User: Which surface does this minibinder cover on its target, a probable bacterial molybdenum cofactor guanylyltransferase?

Target: MTGIVLIGGRSTRFGRDKVVAPVGDKLLIEHVIEVIEPLFEDILLIGHKRDDLRGFNIIEDLRPGCGPLGGIYTALSTVKTRQIFVFAADMPNLNEQFISHMISISDDHDIVIPVWSQGREPLHAIYHKRILPVVKALLDEDLFKIFNLLNRVDTSTITEEVIREFGLPEKMFANINTLHDIKHMVRQ

Starting binder: QPLQDLPDAELRAVLIRRVKFHLERLNAKDPAKLSRQDRQDIEFFQQVLDAAENGGGGLSVKELGFEYFNYMKYSPTADLDEELEEAAQQ

Folding the sequences together gives this model.
């Protein structure tokens, strides 16, 4: 299984790319990579190639301007493994044990995705390579919402009750969106 | 405060405000230039508006909110909800 980190898109709230924003003594993306690196043989970053992330294997987005679904398309088109685990670049509090659990139960489902009171987490989910034709068809039809993908394939969900056996979903799925969010996280 | 934690009346008002904003934005477009995603959005937002205003469809306000947030999550237009919320706080 290949680990995928989507690094596309800039937050206007930073005035700069947030994936390289400092969070404590590390970059935001380095908090993500440190948790996931021991769990995957290969990790690919999907987005624009850039000098400040030179130590990482970055693959250019094949479908720019299509949101995260374009990044998923690029990942599924590139990898040789049967499945990918997709991560957001802005979730610095990932839980290693929950990720390992998801990998262990992934089975032969098209998608394995956590669900809790604030919705499904498509940027903390497992995708099978065989869904690539469905992803391509959605993009070719200009249907860019991940919602459309989840409804067209065999999607297995992980309940909030199971998630809470490993930790707090409000912590592990928390995004960093503003400079205030960074300052609050560092103090914790 | 997470929107799903709002009392039903407040969550209903938020959903109505958001879907009316989106429908106004989409209806201002030239109908001949509506994308397939735009047409799907119009249908979805109209269904949410009808359910929120009329209490129809067999969904509670919490269930309706859950469907809205899942539809909008990580969409290219999800940032507009945040912009609307920020504007409303001024």
């Amino acid at each position: 299984m290949t680990g995928i980190v989507l690094i596309g898109g800039r937050s206007t709230r930073f005035g700069r790319d947030k994936v390289v924003a400092p969070v404590g003594d590390k970059l935001l993306i380095e908090h993500v990579i440190e948790v996931i690196e021991p769990l995957f043989e290969d990790i690919l970053l999907i987005g624009h190639k850039r000098d400040d992330l030179r130590g990482f294997n970055i693959i250019e987005d094949l479908r720019p301007g299509c949101g995260p679904l374009g990044g998923i398309y690029t990942a599924l088109s590139t990898v040789k493994t049967r499945q990918i685990f997709v991560f957001a670049a802005d979730m610095p509090n990932l839980n290693e044990q929950f990720i390992s659990h998801m990998i262990s139960i992934s089975d032969d489902h098209d998608i394995v995705i956590p669900v809790w009171s604030q919705g499904r987490e498509p940027l903390h989910a497992i995708y099978h390579k065989r869904i690539l034709p469905v992803v391509k068809a959605l993009l070719d039809e200009d249907l860019f919402k991940i919602f459309n993908l989840l409804n067209r394939v065999d999607t297995s969900t992980i309940t909030e009750e199971v998630i809470r056996e490993f930790g707090l979903p409000e912590k592990m799925f928390a995004n960093i969106n503003t400079l205030h969010d960074i300052k609050h996280m560092v103090r914790q | 405060q997470p929107l799903q934690d709002l009392p039903d009346a407040e969550l209903r008002a938020v959903l109505i405000r958001r879907v009316k904003f989106h429908l106004e934005r989409l209806n201002a477009k030239d109908p001949a230039k509506l994308s397939r995603q735009d047409r799907q959005d119009i249908e979805f937002f109209q269904q949410v508006l009808d359910a929120a205003e009329n209490g129809g469809g067999g969904l509670s306000v919490k269930e309706l909110g859950f469907e809205y947030f899942n539809y909008m999550k990580y969409s290219p237009t999800a940032d507009l909800d945040e912009e609307l919320e920020e504007a409303a706080q001024q």

Reply: It covers mostly loops, including target stretches V115 to L123 and E141 to N148, plus R13. All structures and outcomes here are computed, and no experiment supports these judgments of the interface.

User: What does the mutation Q4N do?

Reply: Binder Q4, in a loop, only grazes target S117. The design is a better predicted binder and becomes the running best. N4 hydrogen-bonds to the S117 backbone, so the shorter amide probably suits the spacing.

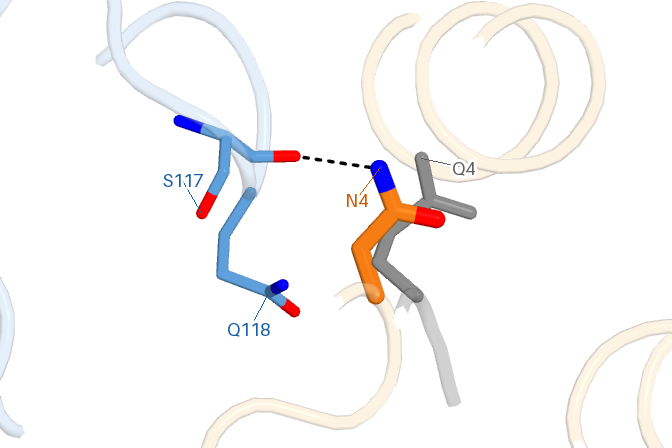
Q4N beside target S117 and Q118, with the old side chain gray, the new one orange and target residues blue. Only one of the repeated predictions is pictured each time, with dashes for its possible hydrogen bonds; the discussion ignores those that don't recur across predictions.

User: What about F66Y?

Reply: F66, in binder helix 3, rests against target V115 and G119. Tyrosine makes a poorer predicted binder. It keeps both contacts, but binder N70 loses touch with G119. The added hydroxyl may fit badly in this nonpolar spot.

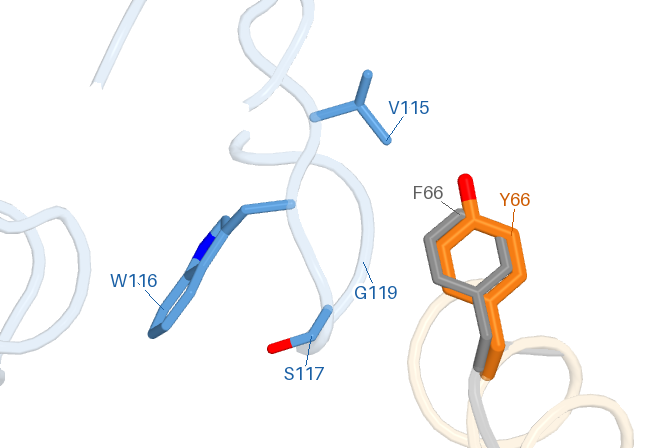
F66Y with target V115, W116, S117 and G119.

User: And E82R/E86L?

Reply: In binder helix 4, E82 forms a salt bridge with target R13 and a hydrogen bond with N177, while E86 brushes target T178. This is a poorer predicted binder. Neither new residue holds a steady contact. Placing a positive charge near R13 is a plausible cause, though neither mutation is isolated.

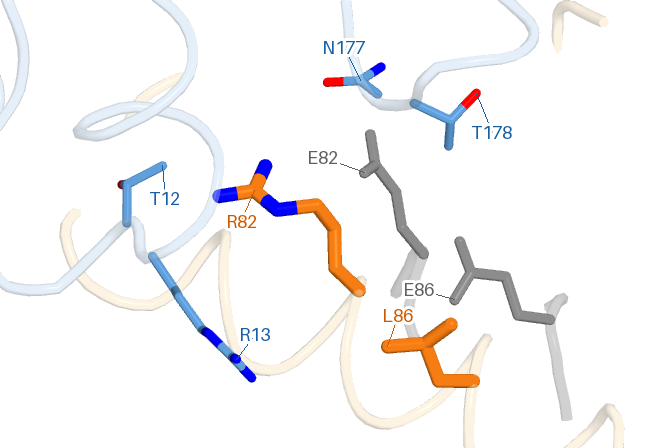
E82R/E86L near target R13, N177 and T178.

User: How does D41Q/F69H fare?

Reply: Binder D41, in helix 2, pairs with the charge of target K145, and F69, in helix 3, skims target Q118. The result is a far poorer predicted binder, with no reliable placement on the target. Losing the salt bridge may matter, but H69 could also contribute.

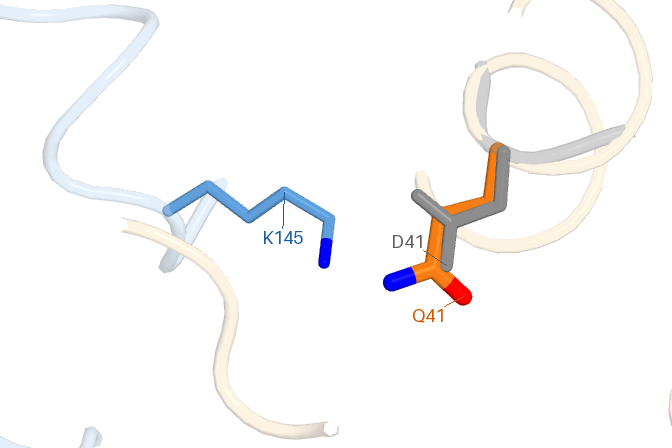
D41Q laid onto the earlier design's pose, beside target K145.

User: What happens with Q37R?

Reply: Q37, in binder helix 2, lies against target L143 and K145 and hydrogen-bonds to the backbone of F144 and K145. Arginine gives a much poorer predicted binder, whose position is uncertain. It is probably too long to replace those bonds, and its charge may repel K145.

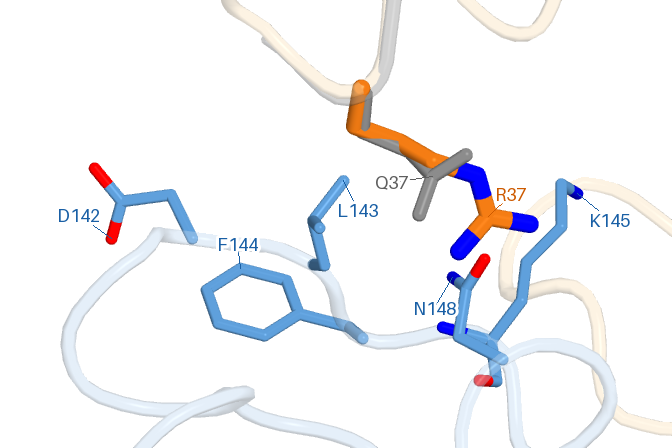
Q37R laid onto the earlier design's pose, near target L143, F144 and K145.

User: And R36H/Y71M?

Reply: Binder R36, in helix 2, forms a salt bridge with target E141 and touches L143, close to the like charge of R152. Binder Y71, in helix 3, leans on target K145 and F147. This design is a far poorer predicted binder and cannot be placed confidently. Lost aromatic packing might explain it, but the two effects cannot be separated.

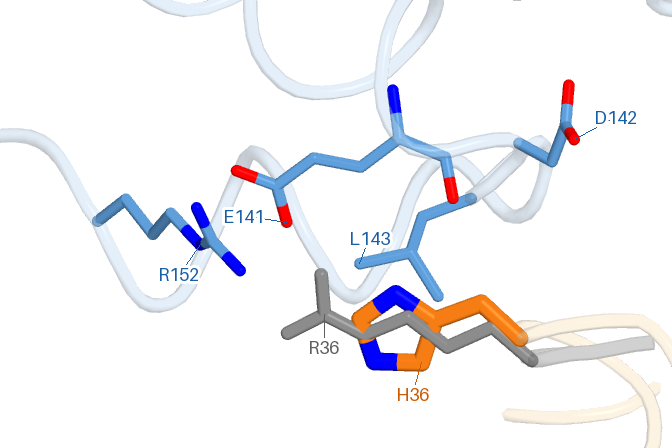
R36H with target E141, D142, L143 and R152.

User: What does F69N do?

Reply: Binder F69 makes only glancing contact with target Q118. With asparagine, the design is a far better predicted binder, and F69N joins Q4N in the running best. N69 hydrogen-bonds to both the backbone and side chain of Q118, and binder D5 gains a bond to Q118 too. A small amide seems to suit this polar loop better than a ring that cannot form such bonds.

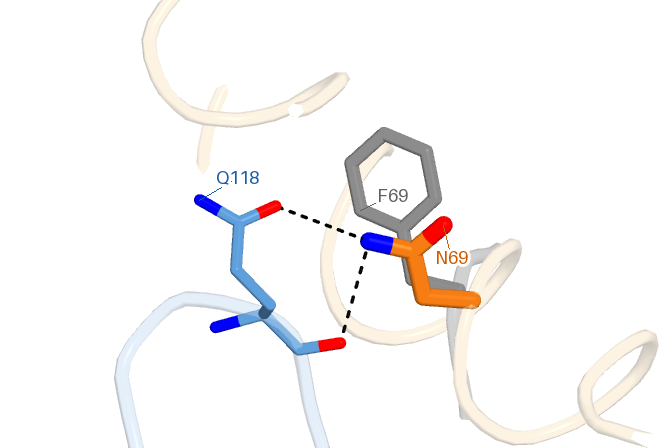
F69N beside target Q118.

User: How about R36A/N69K?

Reply: Binder R36 contacts target E141 and L143, while N69 bonds to target Q118. Together the mutations yield a much poorer predicted binder. A36 scarcely reaches its neighbors, and K69 keeps a bond to the Q118 side chain but lacks the backbone one. From this pair alone, either loss could be responsible.

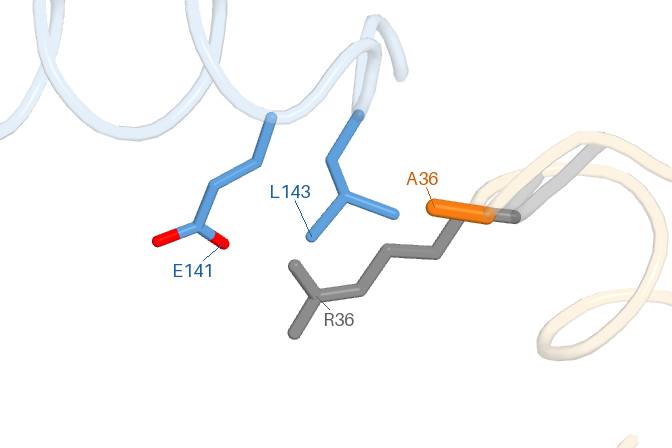
R36A near target E141 and L143.

User: And N4H?

Reply: Binder N4 hydrogen-bonds to the target's S117 backbone and, through its own backbone, to Q118. The histidine design is a poorer predicted binder. H4 touches both residues without those bonds, and binder D5 and N69 each lose a bond to Q118. The bulkier ring probably disturbs a shared network.

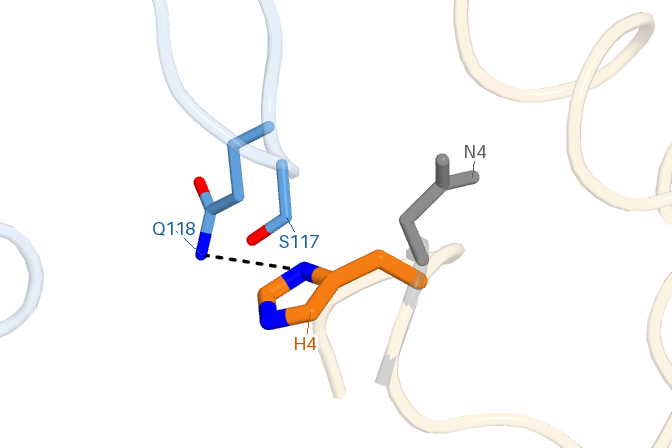
N4H with target S117 and Q118.

User: What comes of P2L/Y74G?

Reply: Both sit in binder loops, P2 against target Q118 and Y74 against target P68, P122 and L123. The design is a better predicted binder, so both enter the running best. L2 reaches target W116 and E170 as well as Q118, G74 makes only faint contact, and binder Q37 gains contacts with target D142, F144 and K145. Leucine may add useful packing, or removing the ring may let the binder settle. Neither can be credited alone.

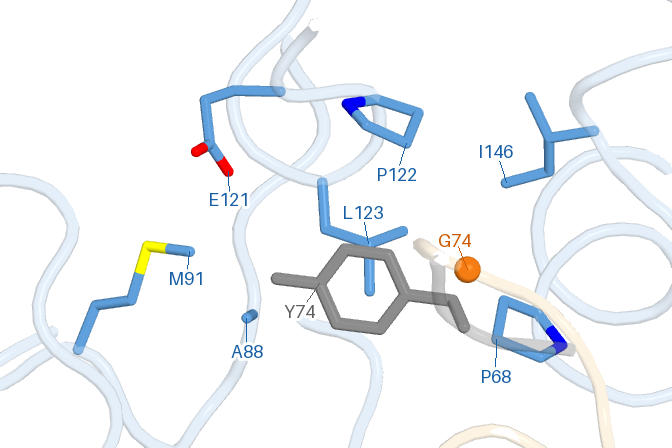
Y74G among target P68, P122, L123 and I146.

User: What about N70S/S75D?

Reply: Binder N70, in helix 3, hydrogen-bonds to the target's R120 backbone, and loop residue S75 bonds to target K145. Predicted binding is about the same, and the running best stays. S70 keeps the backbone bond and adds one to the R120 side chain, while D75 forms a salt bridge with K145. Losses elsewhere, including binder K73's bond to target Q118, may offset these gains.

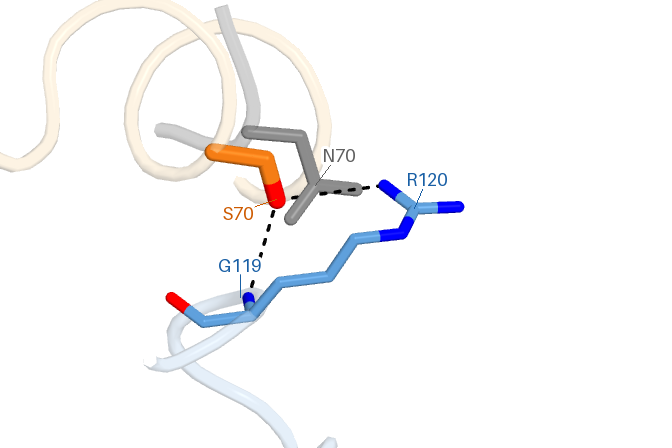
N70S beside target G119 and R120.

User: And R36A/A52L?

Reply: In binder helix 2, R36 pairs with target E141 and touches L143, while A52 has no lasting target contact. This is a comparable predicted binder, and neither mutation is kept. A36 still touches L143 but loses the salt bridge, and L52 apparently stays outside the interface.

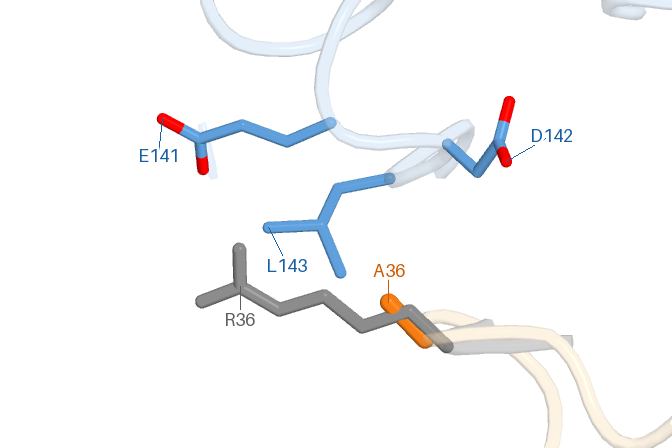
R36A with target E141, D142 and L143.

User: How does E86I do?

Reply: Binder E86 now forms a salt bridge with target R13 and rests on T178. Predicted binding hardly changes, so glutamate stays. I86 retains only the T178 contact. The salt bridge may be dispensable because binder E82 also pairs with R13.

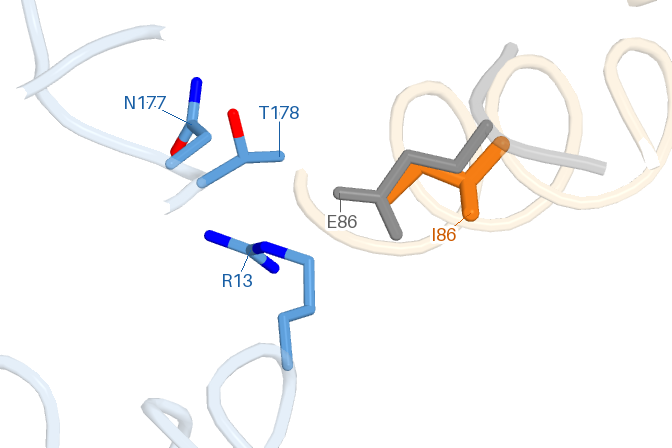
E86I near target R13, N177 and T178.

User: What about E67R?

Reply: E67, in binder helix 3, has no steady partner on the target. The design is neither a better nor a poorer predicted binder and is not carried forward. R67 finds no partner either, which probably explains why the charge reversal is tolerated.

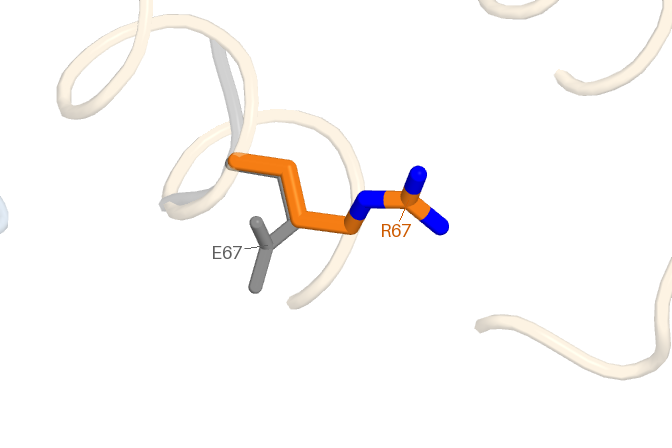
E67R, with no target residue close enough to draw.

User: And R36A alone?

Reply: Binder R36 touches target E141 and L143, near R152. Alanine leaves predicted binding about level, and the running best is unchanged. A36 touches target D142 instead. Relief from R152's repulsion may balance the lost salt bridge. This points toward N69K as the trouble in R36A/N69K, although the background differs.

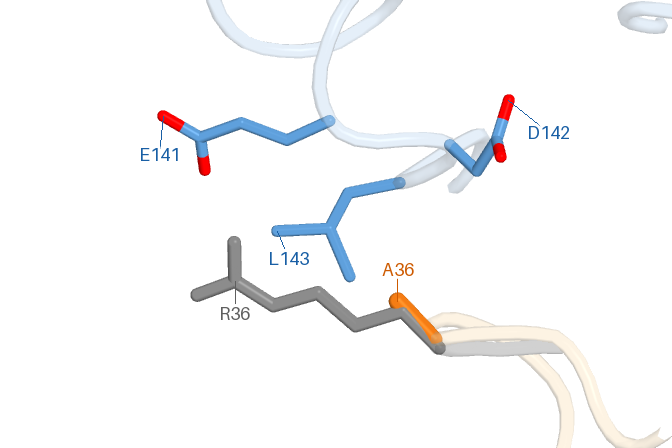
R36A beside target E141, D142 and L143.

User: Which design is best overall?

Reply: The one carrying P2L/Q4N/F69N/Y74G, a far better predicted binder than the start, with a confidently modelled interface.

Its sequence: QLLNDLPDAELRAVLIRRVKFHLERLNAKDPAKLSRQDRQDIEFFQQVLDAAENGGGGLSVKELGFEYNNYMKGSPTADLDEELEEAAQQ

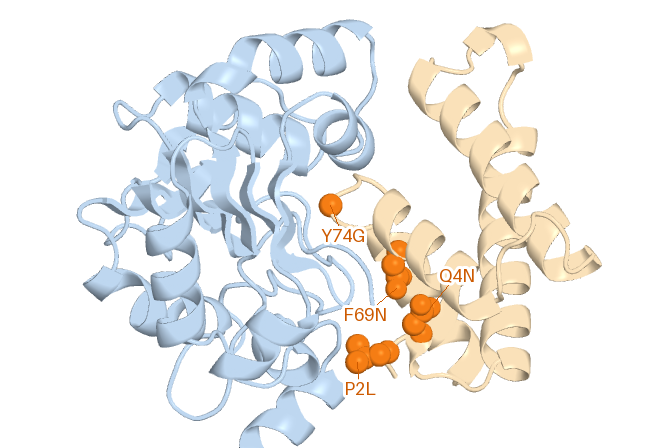
The final complex, with the target pale blue, the binder pale orange and side chains that differ from the start as orange spheres.

User: What does this target want from a binder?

Reply: The predictions favor short amides at binder positions 4 and 69, bonding to the target backbone at S117 and Q118. They also favor glutamine at 37, bonding to the backbone of target F144 and K145, and phenylalanine over tyrosine at 66, against target V115.

Paired mutations give less certain support for an acid at binder position 41 facing target K145, an aromatic ring at 71 against target F147, an acid at 82 facing target R13, and leucine at 2 together with glycine at 74.

Binder positions 36, 67 and 86 each tolerate the single substitution tried. The predictions argue against larger residues in the network around target Q118, and against new positive charges next to target K145 or, more tentatively, R13.